The target is tRNA pseudouridine synthase A from Anaeromyxobacter.

Target sequence: MERRSYALRLAYDGGRFRGFQRQPGLPTVQQALEEALERLGVRAQLHVAARTDAGVHALAQVVSFSARAALDPAALRRGLNEGLPEGILVLDAARVGPSFHARGSAASRTYVYLVGAPPPEGLRPYAWTLPDARAFPELAEVPPLDAAAMREALGAAVGEHDFVGFARPGEQRGTVRTLLRAEVVEAGWAPLVAVVLEGKGFLRAMVRNLVGTAVAVGLGRAPPDVIRTLLATRGRYRGVRAPGWGLTLAAVRYPDGAWPSPAAPPDPAASR

Starting nanobody, numbered sequentially: EVQLVESGGGLVQAGGSLRLSCVASGITFGRKFSAWYRQPPGNERDWVATIFGSLTSYADSVKGRFTVSRDNAKNTLYLQMNSLEPEDTATYYCWDQKGRIWGQGTLVTVSS

Here is the predicted structure of the unmutated complex.
Amino acid sequence: MERRSYALRLAYDGGRFRGFQRQPGLPTVQQALEEALERLGVRAQLHVAARTDAGVHALAQVVSFSARAALDPAALRRGLNEGLPEGILVLDAARVGPSFHARGSAASRTYVYLVGAPPPEGLRPYAWTLPDARAFPELAEVPPLDAAAMREALGAAVGEHDFVGFARPGEQRGTVRTLLRAEVVEAGWAPLVAVVLEGKGFLRAMVRNLVGTAVAVGLGRAPPDVIRTLLATRGRYRGVRAPGWGLTLAAVRYPDGAWPSPAAPPDPAASR
Amino acid sequence: EVQLVESGGGLVQAGGSLRLSCVASGITFGRKFSAWYRQPPGNERDWVATIFGSLTSYADSVKGRFTVSRDNAKNTLYLQMNSLEPEDTATYYCWDQKGRIWGQGTLVTVSS
Repeated sequence: MERRSYALRLAYDGGRFRGFQRQPGLPTVQQALEEALERLGVRAQLHVAARTDAGVHALAQVVSFSARAALDPAALRRGLNEGLPEGILVLDAARVGPSFHARGSAASRTYVYLVGAPPPEGLRPYAWTLPDARAFPELAEVPPLDAAAMREALGAAVGEHDFVGFARPGEQRGTVRTLLRAEVVEAGWAPLVAVVLEGKGFLRAMVRNLVGTAVAVGLGRAPPDVIRTLLATRGRYRGVRAPGWGLTLAAVRYPDGAWPSPAAPPDPAASR
Repeated sequence: EVQLVESGGGLVQAGGSLRLSCVASGITFGRKFSAWYRQPPGNERDWVATIFGSLTSYADSVKGRFTVSRDNAKNTLYLQMNSLEPEDTATYYCWDQKGRIWGQGTLVTVSS
């Protein structure tokens, strides 16, 4: 049978998993998805748009694979969701072109990080609550986060830079990446700050290190120019890495025609 | 034991707006994924929007026009639909991962 390519859009509660990538003896999103596919008679190598660390959530992760079976995307989505454990949901499935690759075809990834003084109870699993005595042991009370200072500090990271100082040690590939935008948004209805980072691709730990540095700036615990300085000197970040549970992969964007619309007409304004 | 009840559908002119509600009993929204799906006449159910905590994601066909939200005090999930098009005509369903259940649906008809 001819090989055919498929893509899945999925959401997951990262708190139930030790990351996306399969690890021996640990619950991972990849393992759960592979086991659900095997129950449907599909054995395939999975490609993922963004490998997420332990505890990191996703609203719009993308996975692709090839199989020698003619799979109906609607039935695939339903069948996967019947076999997946709590905390993972396949939102959409599609047949894609043979050159589509979830990682290689993606134009960008957008992460959202939630951090703030005691969030509403329903948000606590998805936000970094301050004060955090492990990260900032000298803070007894929650100072207001200075969102403007965070925004200014993160603005230095927009563009193409060598992010080696924000990467996990031992990175084997090149460390130059492009950050397309960085936003810091105060929620008007909650004491939360959202850090929004969109980039063409990210190094391991890069988002969490950038956020941790920006939060330190916002708390007055790091110089306002620390991110600019680390990028200019290729200095290693030595501060707090933001915890994974505050981070959500919110979007993966693909060029026109790379992800066909399943049942609705394409929206010319949303894709490109 | 777990029940989802959609309401707020109806007939609306193209360009108009509607707000759908989904009231839950037997579960509390906000702990698991919840979603809106729609079933156009004669077609399969299509994903529309997902909410997880306060984070949301949308199908490309509805981005910028539809907004999903939740009211914890009322245990209610909402779908605000603006700039409606005839192609949005469908029966709309809410879904919750915990019970893996659907509501009965609410019909939205968009006339040109």

Every structure and ranking here is a computed prediction, and none has been checked by experiment.

The first candidate makes the substitution S57E in CDR2, and it ranks worse than the starting design. The original serine rests against the target's L59, while the glutamate version yields no trustworthy pose. A longer, charged side chain is probably a poor neighbour for that leucine.

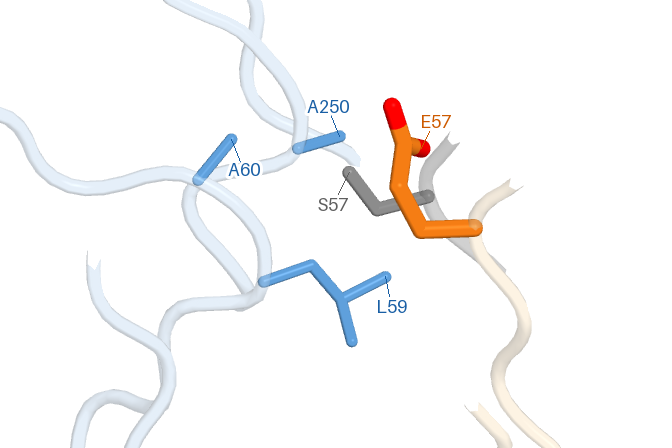
S57E near the target's L59, A60 and A250, with the old side chain in gray, the new one in orange and target residues in blue. Here and below, any dashes link polar atoms that lie close in one sampled model; some don't hold up in repeat predictions, and the text doesn't count them.

Next come F33L in CDR1 with T50R and L55D in CDR2, and together they rank worse. In the incumbent, F33 lies against the target's A11, Y12, G87 and L89, T50 meets its L91, and L55 meets its L59 and T248. The candidate cannot be placed with confidence. Bringing two charges to largely nonpolar contacts is a plausible cause, though no single substitution can be blamed.

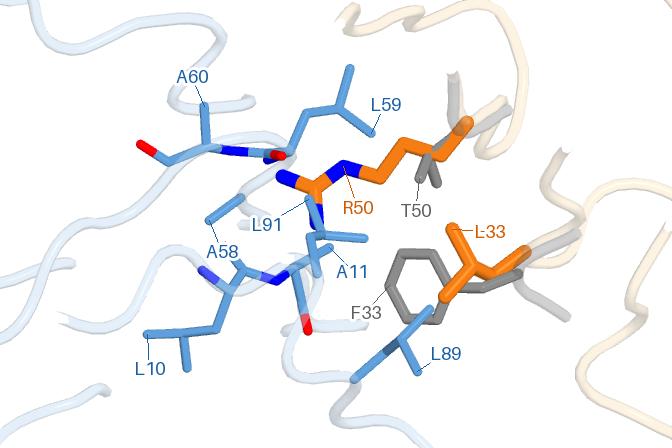
F33L and T50R, laid onto the earlier design's pose, near the target's A11, L59, L89 and L91.

Pairing F52W with G53R in CDR2 leaves the ranking about level. Tryptophan covers the same target residues as phenylalanine: D13, H57, L59 and Y126. Arginine packs against the target's L123 and Y126, which glycine only grazed, and hydrogen-bonds to the tyrosine. Elsewhere, the binder's F33 trades the target's G87 for L59, and its Q97 loses a hydrogen bond to the backbone of the target's I88. Gains and losses may cancel, and the starting design stays.

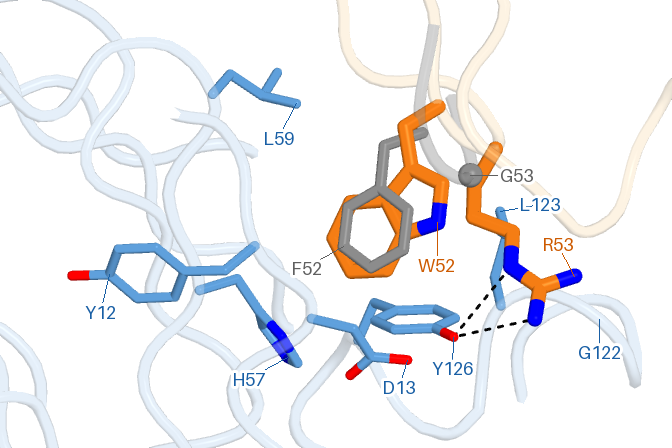
F52W and G53R among the target's D13, H57, L59, L123 and Y126.

With F33I and G53M, the candidate ranks better and becomes the incumbent. Isoleucine keeps the target's A11, Y12 and L89 but gives up G87, while methionine lays a flexible, nonpolar chain against its L123 and Y126. The pose shifts too. The binder's R31 reaches the target's G122 and Y126, and the backbone of its R45 hydrogen-bonds to the target's R77. Meanwhile, the binder's F52 and L55 leave the target's L59, and its S54 leaves L123. Filling the space beside the glycine may help, but the credit belongs to the pair.

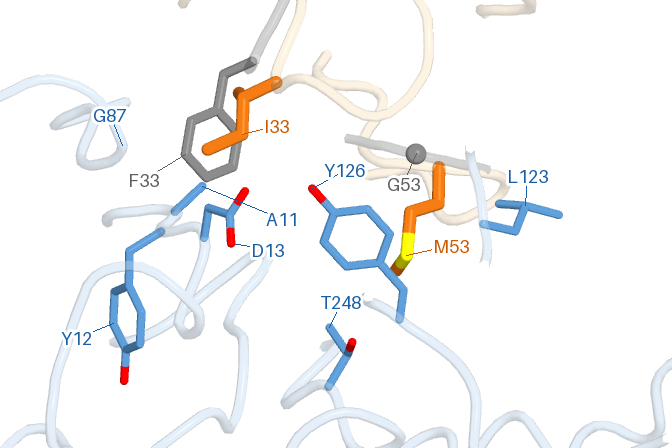
F33I and G53M with the target's A11, Y12, G87, L123 and Y126.

The combination of I33L, F52I and L55I ranks worse. The incumbent has I33 on the target's A11, Y12 and L89, F52 on its D13, H57 and Y126, and L55 on its V112 and T248. No reliable pose emerges for the candidate. All three replacements are hydrophobic, so shape seems to matter, whether through the lost ring or the altered branching.

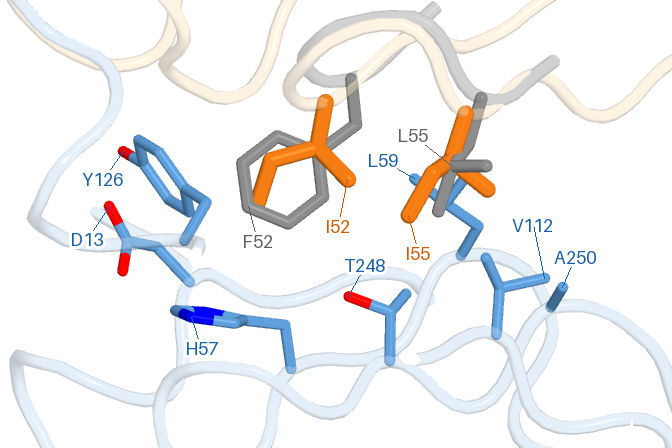
F52I and L55I near the target's D13, H57, V112, Y126 and T248.

On its own, Q97N in CDR3 ranks about the same. Glutamine leans on the target's E86 and G87, whereas the shorter asparagine hydrogen-bonds to the backbone of G87. This looks like an even exchange, and it is not kept.

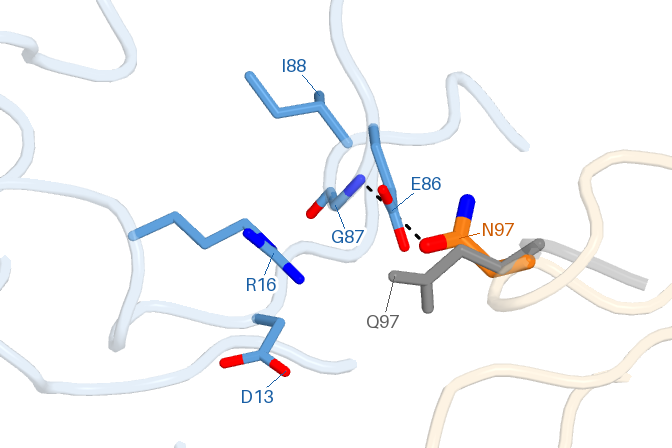
Q97N beside the target's E86, G87 and I88.

S54D in CDR2 ranks far better and is carried forward. The serine had no lasting partner, but aspartate packs against W189 in a target loop. The binder's L55 now reaches that tryptophan as well, while its R31 lets go of the target's Y126. No salt bridge appears, so the benefit may come from settling CDR2 against the large ring, although these contacts hardly explain the size of the gain.

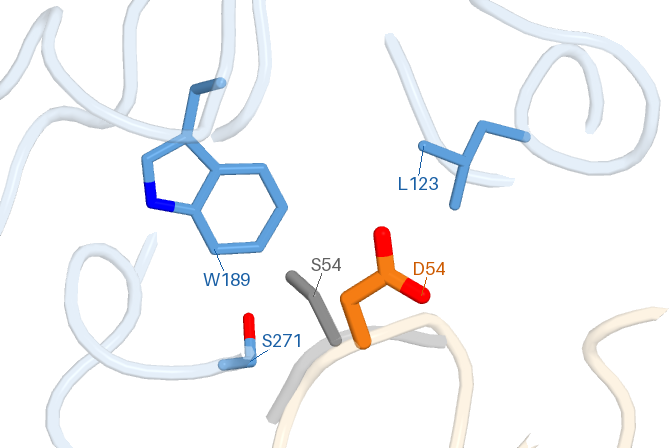
S54D with the target's L123, W189 and S271.

Combining S34V in CDR1 with Q97N ranks far worse. Neither residue at binder position 34 holds a contact with the target. N97 replaces packing on the target's G87 with hydrogen bonds to the backbone of G87 and I88, and the binder's R31 and K98 pick up the target's Y126 and E86, respectively. However, D54 loses the target's W189, T50 loses its L59, and R31 loses its L123. Because Q97N was neutral earlier, suspicion falls on valine disturbing the binder's own structure, though S34V is not tested alone.

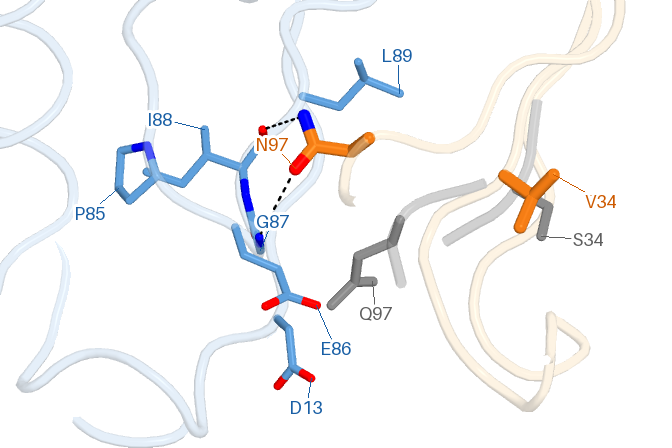
Q97N and S34V, shown with the target's E86, G87, I88 and L89.

R100I in CDR3 ranks far worse than the incumbent. The arginine hydrogen-bonds to the backbone of the target's N81 and L84, where a helix runs into a loop. Isoleucine has neither the reach nor the side-chain donors to do this, which probably explains why no convincing pose is found.

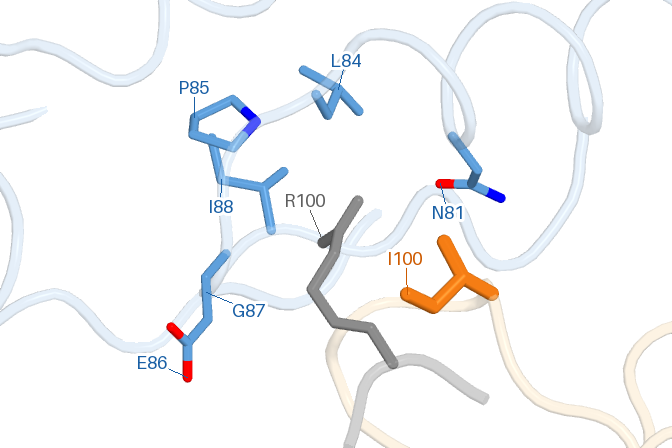
R100I, laid onto the earlier design's pose, near the target's N81, L84 and P85.

A candidate carrying K32G in CDR1 and Q97N ranks worse. Glycine gives up the lysine's salt bridge to the target's D13, and asparagine merely brushes the target's E86 to L89, where glutamine packed on G87. The binder's L55 also slips off the target's W189. The lost charge pair or a floppier CDR1 could be responsible, but the effects cannot be separated.

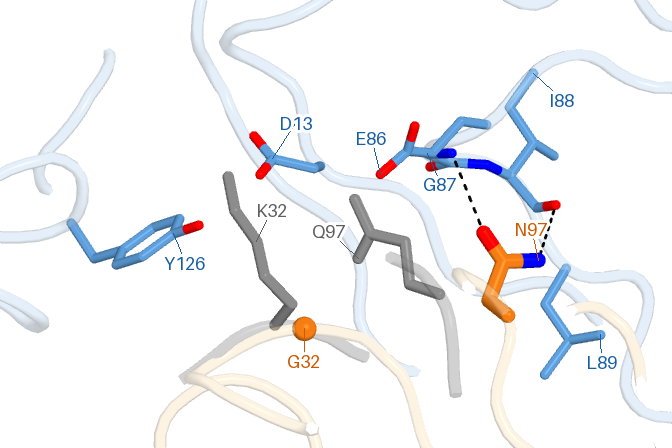
Q97N and K32G near the target's D13, E86, G87, I88 and L89.

R31N in CDR1, joined by Q97N and G99N in CDR3, ranks better, and all three enter the incumbent. Arginine packed on the target's G122 and L123. The compact N31 keeps L123 and hydrogen-bonds to the backbone of G122. N97 moves from the target's G87 to its L89, while binder position 99 has no settled contact before or after. The new hydrogen bond is an appealing explanation, but it remains an inference from a triple change.

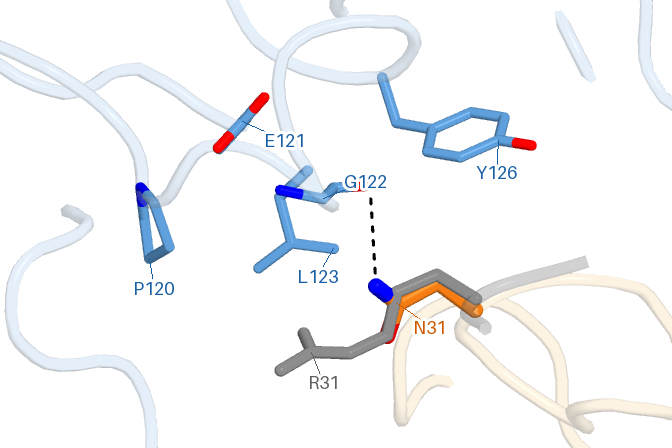
R31N beside the target's G122, L123 and Y126.

Substituting F52M ranks worse. Phenylalanine now spans the target's Y12, D13, H57 and Y126, and methionine retains only H57 and Y126. The binder's T50 and L55 also lose the target's L59 and W189, respectively, although its Y37 and R45 gain hydrogen bonds to the target's V90 and R77. Since tryptophan earlier preserved the phenylalanine's contacts, a broad, flat ring seems to suit this site more than a slender chain.

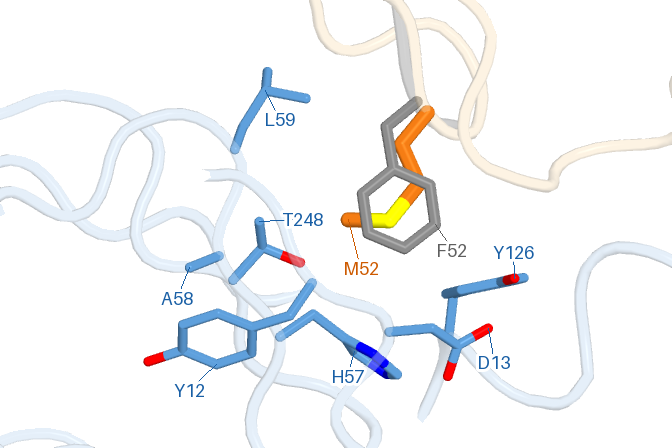
F52M among the target's Y12, D13, H57 and Y126.

With R100Y, the design ranks far worse. In the incumbent, arginine hydrogen-bonds to the target's backbone at N81, L84 and P85, whereas tyrosine finds no stable partner. The binder's W47, L55 and N97 also lose the target's D92, W189 and L89, respectively. Taken with R100I, this suggests that bulk cannot replace arginine's long reach and multiple donors.

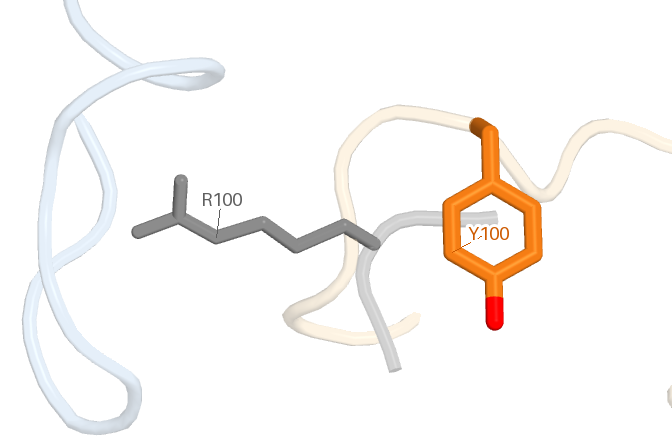
R100Y, with the old binder laid onto the new pose and no target residue close enough to be drawn.

K32S ranks about level with the incumbent and is not adopted. By now the lysine only skims the target's Y126, with no salt bridge to D13, so there is apparently little to lose when serine makes no contact. The binder's L55 leaves the target's W189 and its R100 drops the hydrogen bond to L84, which suggests that neither contact is indispensable alone.

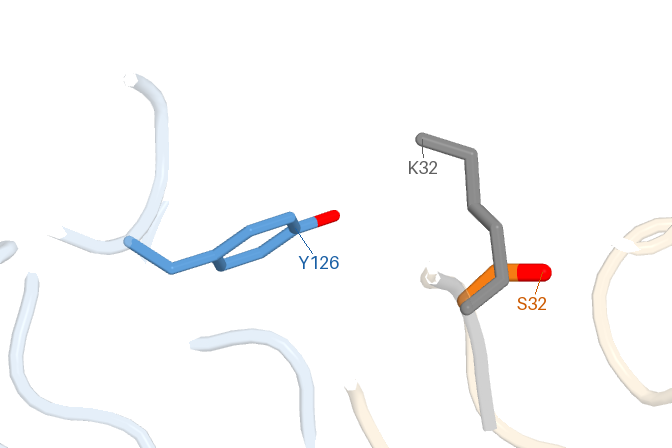
K32S near the target's Y126.

The best design overall is the incumbent carrying R31N, F33I, G53M, S54D, Q97N and G99N. It ranks far better than the start, and its interface is predicted with confidence.

Final sequence: EVQLVESGGGLVQAGGSLRLSCVASGITFGNKISAWYRQPPGNERDWVATIFMDLTSYADSVKGRFTVSRDNAKNTLYLQMNSLEPEDTATYYCWDNKNRIWGQGTLVTVSS

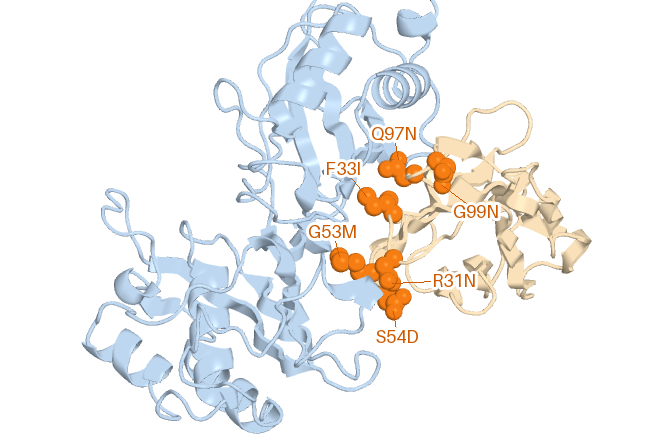
The whole final complex, with the target in pale blue, the binder in pale orange and the side chains that differ from the start as orange spheres.

For this target, the predictions favor a broad, mostly nonpolar contact surface with polar anchors around it. The clearest preferences are for arginine at binder position 100, bonding to the target's backbone at N81, L84 and P85, and aspartate at 54, beside the target's W189. Position 52 appears to want an aromatic ring against the target's H57 and Y126. Isoleucine at 33 on the target's A11, Y12 and L89, methionine at 53 on its L123 and Y126, and asparagine at 31 bonding to its G122 are also favored, though only as parts of combined changes.

Several unchanged binder residues complete the modelled interface. L55 sits on the target's V112, W189 and T248, W95 on its L89, and W47 on its R9, L91 and D92, while Y37 hydrogen-bonds to the backbone of its L91 and E44 forms a salt bridge with its R78. These roles are inferred from contacts and not from single substitutions.

The predictions favor keeping binder positions 50 and 57 small and uncharged near the target's L59, with direct evidence only against glutamate at 57. They argue against trading R100 for a hydrophobic or aromatic residue, or removing the ring at 52. More tentatively, they also disfavor leucine at 33, valine at 34 and glycine at 32.